Engineer: A leucine sits beside an aspartate on the helical face of our target, an EthD family reductase from Agromyces. The target sequence is: MDEVKLSLIIEVPARPVEFESAFPALLDLAGTMPGLLRIETARIFPCRDGSPSPVHRTLDLYFDSYRTASRATDTPLAKTFFDGLTGAGGRFTRLLGHVETHATACAVPSGMQWPAREAALAGQAA

The starting binder is a nanobody, numbered sequentially along its chain: EVQLVESGGGLVQAGGSLRLSCVASGITISGEILAWYRQPPGNERDWVATIFGGITSYADSVKGRFTVSRDNAKNTLYLQMNSLEPEDTATYYCWDYNSAIWGQGTLVTVSS

Folding the sequences together gives this model.
Amino acid sequence: MDEVKLSLIIEVPARPVEFESAFPALLDLAGTMPGLLRIETARIFPCRDGSPSPVHRTLDLYFDSYRTASRATDTPLAKTFFDGLTGAGGRFTRLLGHVETHATACAVPSGMQWPAREAALAGQAA
Amino acid sequence: EVQLVESGGGLVQAGGSLRLSCVASGITISGEILAWYRQPPGNERDWVATIFGGITSYADSVKGRFTVSRDNAKNTLYLQMNSLEPEDTATYYCWDYNSAIWGQGTLVTVSS
């Protein structure tokens, strides 16, 4: 089973404070989407040179399949969410993608370096 | 027990207006996701509009003609229907997301 996520890349709105005051209710609406596994959101830091990022927030909605994501986003509650996001001044890009999870080795104990490739694979197998 | 009771339906000529009411008991509507649906004769229920806090959304077929609102003091949901067309003829239901309760419906008939 490959998870699918709907990613929203939300541009900086004209009135960020007003957008942020509305955002909790938008998260509540997103949470009503059928088959939703989880939500992740991030406020985006300024660029490293201190200039504003063109992106204000990312919002990721996770589903267990493409079919589930497609059906969930084609519902009245999903439409209410997208209309609410736009009505709060949010401009956004929608991206639907397969989630690919890379398992990593256990953390190296304090005072040790990350083991070589062969050792890390043996540690995972043990 | 959650109850939703619709009223305000009736016979109206095309181009006319009606306001539907849905009085709620057993819940406080101010914190609810509430919706209007309609069922045309012999057809499935179709979504019409949703309200949650300050957020509203409408089906394309009614956008610009219908307005959903609420009065928290009266615990009542409203649907203002303007520029009515014969295709708007249906039984109109209010619906509460959290309880999954439907009202009994109110019939709207739009004559040409």

Analyst: Those are target Leu29 and Asp28, and a second helical stretch presents Leu77, Thr80 and Asp83. All structures and binding changes here are computed, not measured.

Engineer: Binder Thr50 hydrogen-bonds to target Thr80, while binder Ser57 touches Thr80 and hydrogen-bonds to Asp83. Are Thr50 to Ser and Ser57 to Ala together likely to reinforce the interaction?

Analyst: No, they are predicted to undermine it severely. No reliable pose emerges. Losing a methyl and a hydroxyl may cost packing and a hydrogen bond, but neither replacement can be singled out.

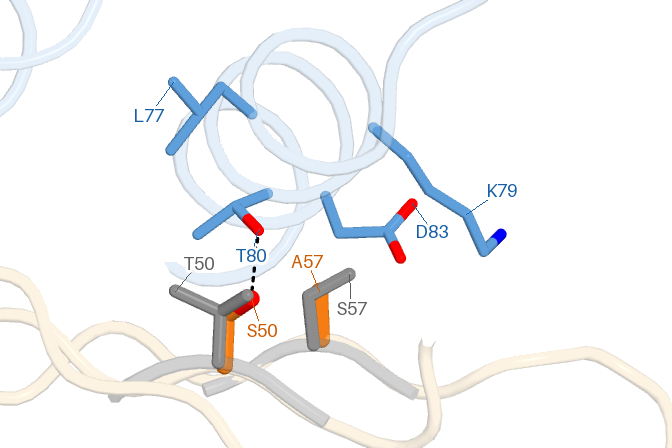
Thr50 to Ser and Ser57 to Ala, old side chains gray and new ones orange, with target Leu77, Lys79, Thr80 and Asp83 in blue. In every panel, a dashed line is a polar contact in that particular model; the discussion ignores those that don't recur across predictions.

Engineer: Binder Phe52, in CDR2, lies against target Ala25, Asp28 and Leu29. Would Phe52 to His be an upgrade?

Analyst: No, a large predicted downgrade, with no dependable placement. In this loop as it stands, a smaller, more polar ring may supply too little packing.

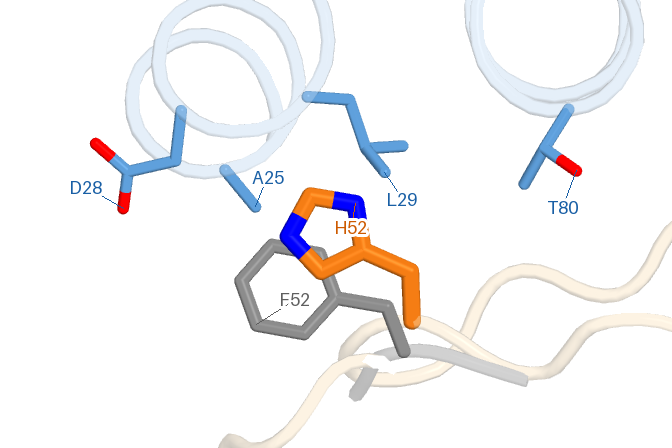
Phe52 to His, overlaid on the earlier pose, with target Ala25, Asp28, Leu29 and Thr80.

Engineer: Binder Tyr97, in CDR3, touches target Thr32 and Leu77. Tell me plainly whether Tyr97 to His helps or harms.

Analyst: Neither, really, in the prediction, so the baseline stays. Histidine keeps only Thr32, while binder Ile33 gains target Thr32 and binder Ile55 gains target Thr80, perhaps compensating.

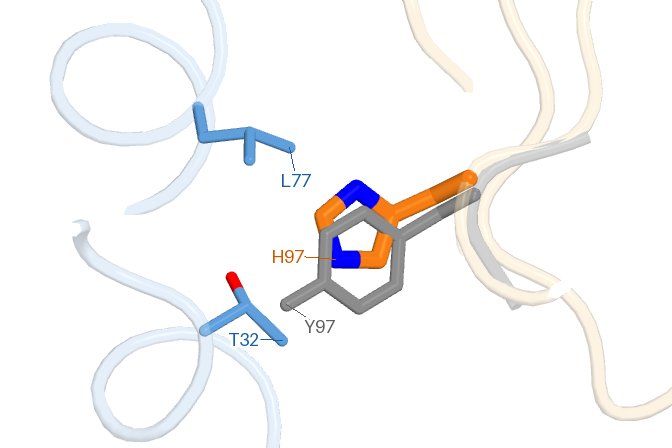
Tyr97 to His, with target Thr32 and Leu77.

Engineer: Are Thr50 to Glu and Tyr97 to Val likely to reinforce binding? They change the partners of target Thr80, Thr32 and Leu77.

Analyst: No, predicted binding is badly undermined, and the pose is uncertain. Burying a charge, losing a ring, or both could be responsible.

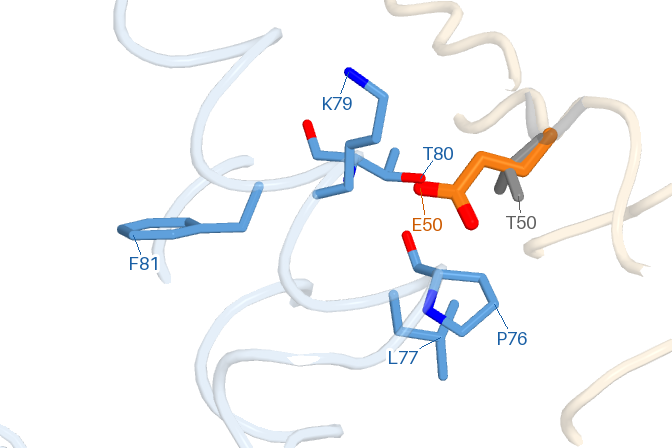
Thr50 to Glu, overlaid on the earlier pose, with target Pro76, Leu77, Lys79, Thr80 and Phe81.

Engineer: Suppose someone makes Ser57 to Thr alone, at the hydrogen bond to target Asp83. An upgrade?

Analyst: No, a steep computed downgrade, without a settled pose. The hydroxyl survives, so the added methyl may crowd the site or misdirect the bond.

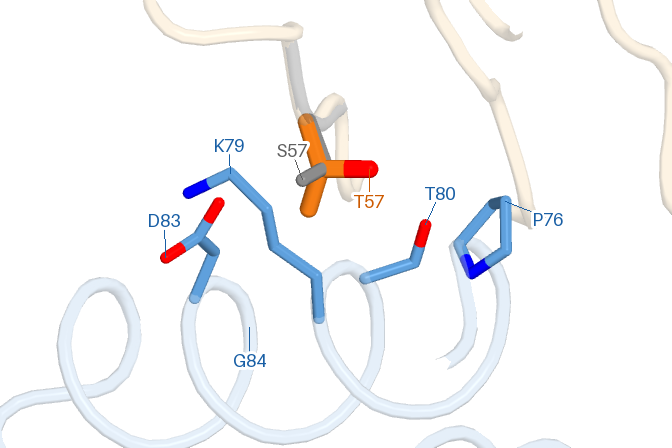
Ser57 to Thr, overlaid on the earlier pose, with target Pro76, Lys79, Thr80, Asp83 and Gly84.

Engineer: Phe52 to Gly removes the ring over target Leu29, and Tyr58 to Phe alters a residue grazing target Lys79 and Asp83. Does the pair help or harm?

Analyst: It harms predicted binding greatly, leaving no trustworthy complex. Lost ring packing is a plausible cause, though this design doesn't isolate it.

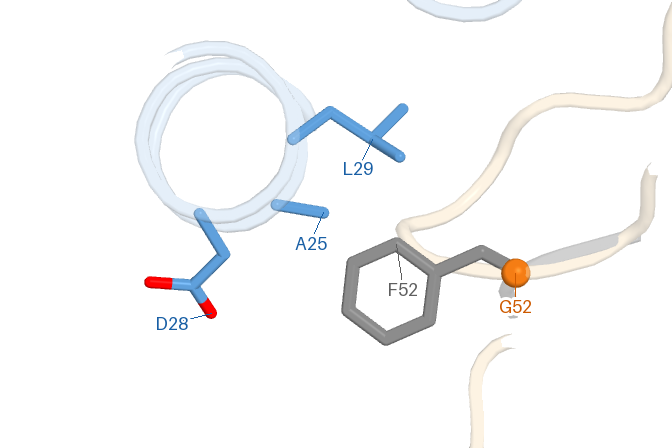
Phe52 to Gly, overlaid on the earlier pose, with target Ala25, Asp28 and Leu29.

Engineer: Back at the serine touching target Thr80 and Asp83, is Ser57 to Asp likely to reinforce the interaction?

Analyst: No, it is expected to undermine it sharply. The binder has no clear placement, possibly because the new carboxylate repels Asp83.

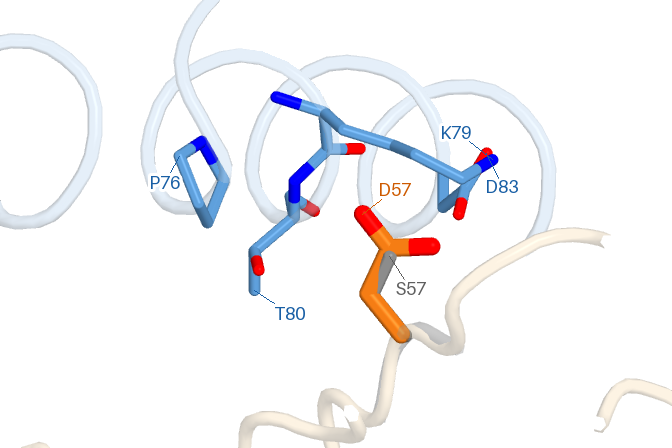
Ser57 to Asp, overlaid on the earlier pose, with target Pro76, Lys79, Thr80 and Asp83.

Engineer: Would Thr50 to Ser with Ser57 to Glu, changing the hydrogen-bond partners of target Thr80 and Asp83, be an upgrade?

Analyst: No, a major modelled downgrade, with the pose unresolved. Glutamate probably brings unwelcome bulk and charge near Asp83, although the other replacement may contribute.

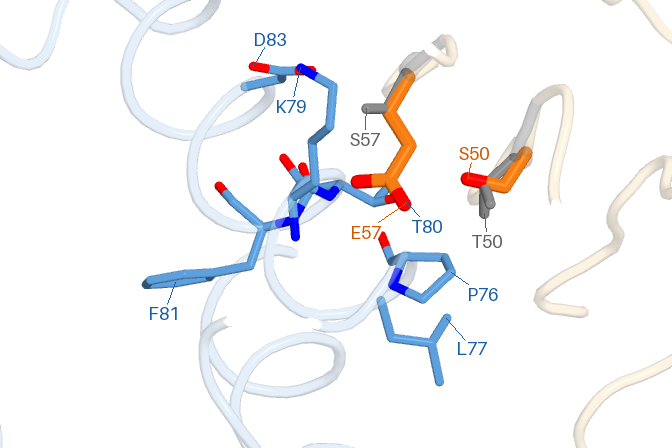
Thr50 to Ser and Ser57 to Glu, overlaid on the earlier pose, with target residues including Lys79, Thr80 and Asp83.

Engineer: Binder Ile33, in CDR1, rests on target Leu29. Does Ile33 to Arg help or harm?

Analyst: It does great harm to predicted binding. No convincing pose remains, and a long, charged side chain seems a poor partner for leucine.

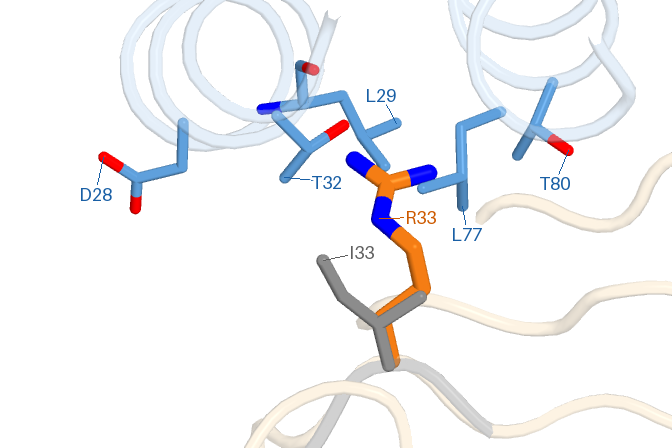
Ile33 to Arg, overlaid on the earlier pose, with target Asp28, Leu29, Thr32, Leu77 and Thr80.

Engineer: Is Tyr97 to Ala, removing the ring against target Thr32 and Leu77, likely to reinforce binding?

Analyst: No, it is predicted to weaken it, though less drastically. The pose is uncertain. Since histidine is tolerated, alanine may simply be too short to reach the target.

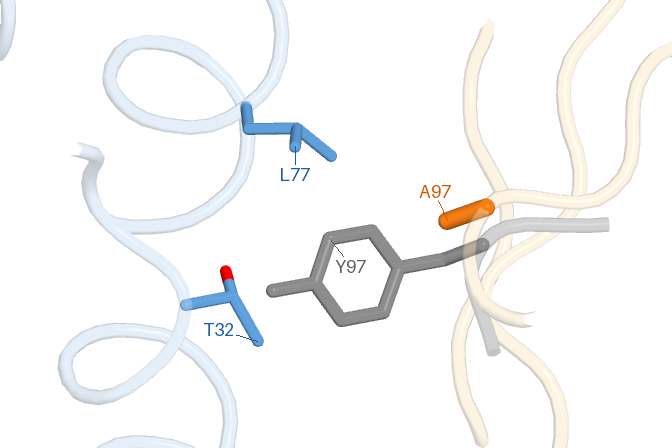
Tyr97 to Ala, with target Thr32 and Leu77.

Engineer: Binder Gly53, in CDR2, has no consistent target contact. Would Gly53 to Tyr be an upgrade?

Analyst: Yes, a predicted upgrade, and it becomes the baseline. The tyrosine only brushes target Ala25, which hardly explains the gain. Replacing a flexible glycine might steady the loop.

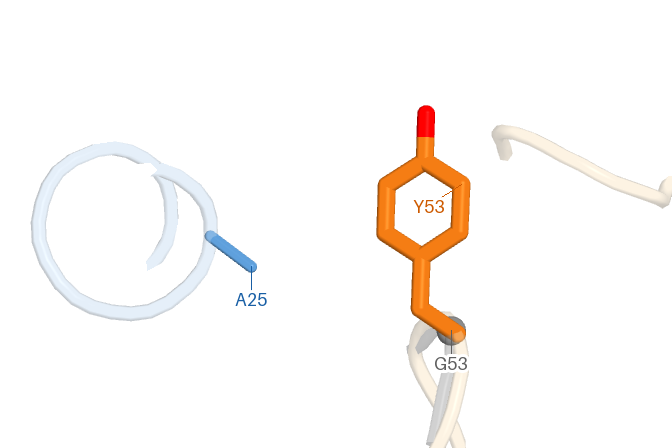
Gly53 to Tyr, with target Ala25.

Engineer: On that baseline, does Phe52 to Trp help or harm, where the ring meets target Ala25, Asp28 and Leu29?

Analyst: It harms modelled binding severely, and no reliable arrangement emerges. The double ring may be too large for this spot.

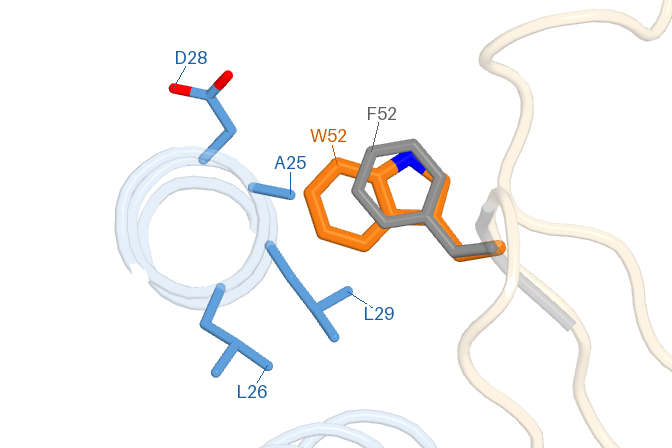
Phe52 to Trp, with target Ala25, Leu26, Asp28 and Leu29.

Engineer: Is Ile33 to Ser, at the contact with target Leu29, likely to reinforce the interaction?

Analyst: No, the prediction is much weaker, with no firm pose. Small and large polar replacements both fare badly, suggesting this position needs hydrophobic packing.

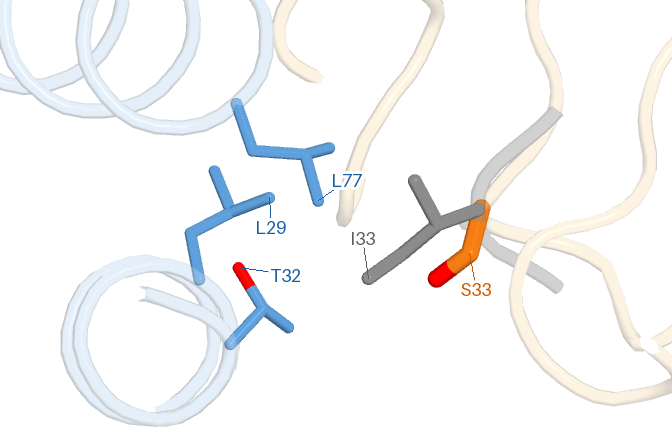
Ile33 to Ser, overlaid on the earlier pose, with target Leu29, Thr32 and Leu77.

Engineer: Suppose someone combines Ser57 to Ala, opposite target Asp83, with Tyr97 to Leu, opposite target Thr32 and Leu77. An upgrade?

Analyst: No, a large computed downgrade that leaves the placement in doubt. The missing serine hydroxyl may matter, but its effect can't be separated from the lost ring's.

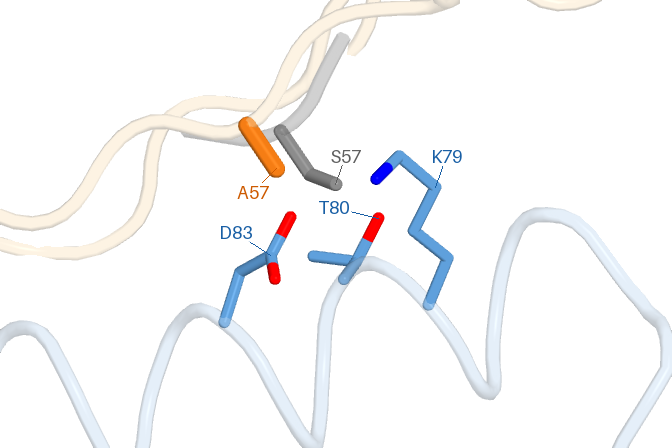
Ser57 to Ala, with target Lys79, Thr80 and Asp83.

Engineer: Binder Phe52 still covers target Ala25, Asp28 and Leu29. Does Phe52 to His help or harm on the current baseline?

Analyst: It helps predicted binding and is carried forward. Histidine keeps those contacts and adds a hydrogen bond to Asp28. Binder Tyr53 now settles against Ala25, and binder Trp95 against target Leu77. The same replacement fares badly beside Gly53, so Tyr53 makes the difference, perhaps by holding histidine where it can bond.

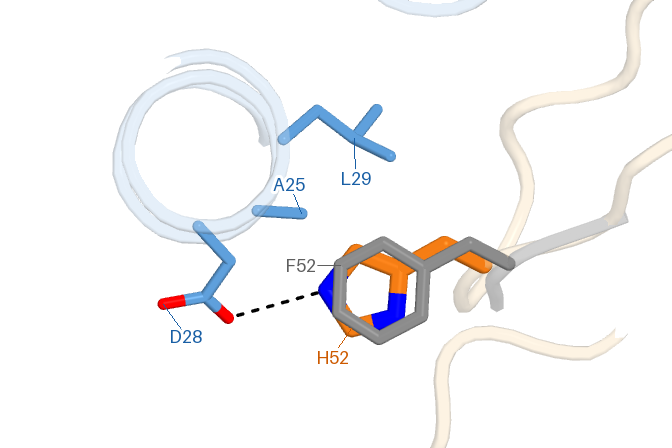
Phe52 to His, with target Ala25, Asp28 and Leu29.

Engineer: Binder Glu32 in CDR1 and Ala100 in CDR3 make no lasting target contact. Are Glu32 to Gln and Ala100 to Asp likely to reinforce the interaction?

Analyst: Yes, it is predicted to be reinforced, and both are kept. Neither new residue touches the target consistently, so contacts don't explain the gain, and neither earns credit alone.

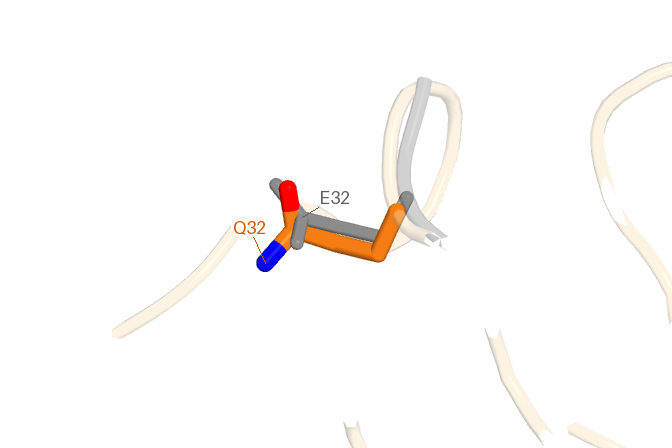
Glu32 to Gln, with no target residue near enough to draw.

Engineer: Which design is best overall?

Analyst: The one combining Glu32 to Gln, Phe52 to His, Gly53 to Tyr and Ala100 to Asp. It has a confidently modelled interface and is predicted to bind far better than the start. Its sequence is: EVQLVESGGGLVQAGGSLRLSCVASGITISGQILAWYRQPPGNERDWVATIHYGITSYADSVKGRFTVSRDNAKNTLYLQMNSLEPEDTATYYCWDYNSDIWGQGTLVTVSS

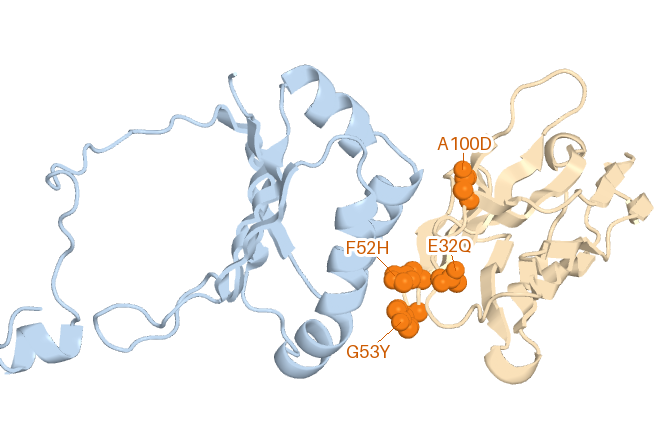
The final complex, target pale blue and binder pale orange, with side chains that differ from the start as orange spheres.

Engineer: What does this target want from a binder?

Analyst: The predictions favor hydrophobic cover for the target's Ala25, Leu29 and Leu77, supplied by binder Ile33, Tyr53, Ile55, Trp95 and Tyr97, though histidine is tolerated at 97. Binder Trp47 also lies against target Pro76 and Lys79, but it, Ile55 and Trp95 are never varied.

They also favor closely fitted hydrogen bonds, from binder Thr50 to target Thr80, binder Ser57 to target Asp83, and binder His52 to target Asp28, the last with Tyr53 alongside. Binder Gln32 and Asp100 are favored as a pair, for unclear reasons.

In the binder, they argue against polar residues at 33, tryptophan at 52, extra bulk or negative charge at 57, and trimming 97 to alanine.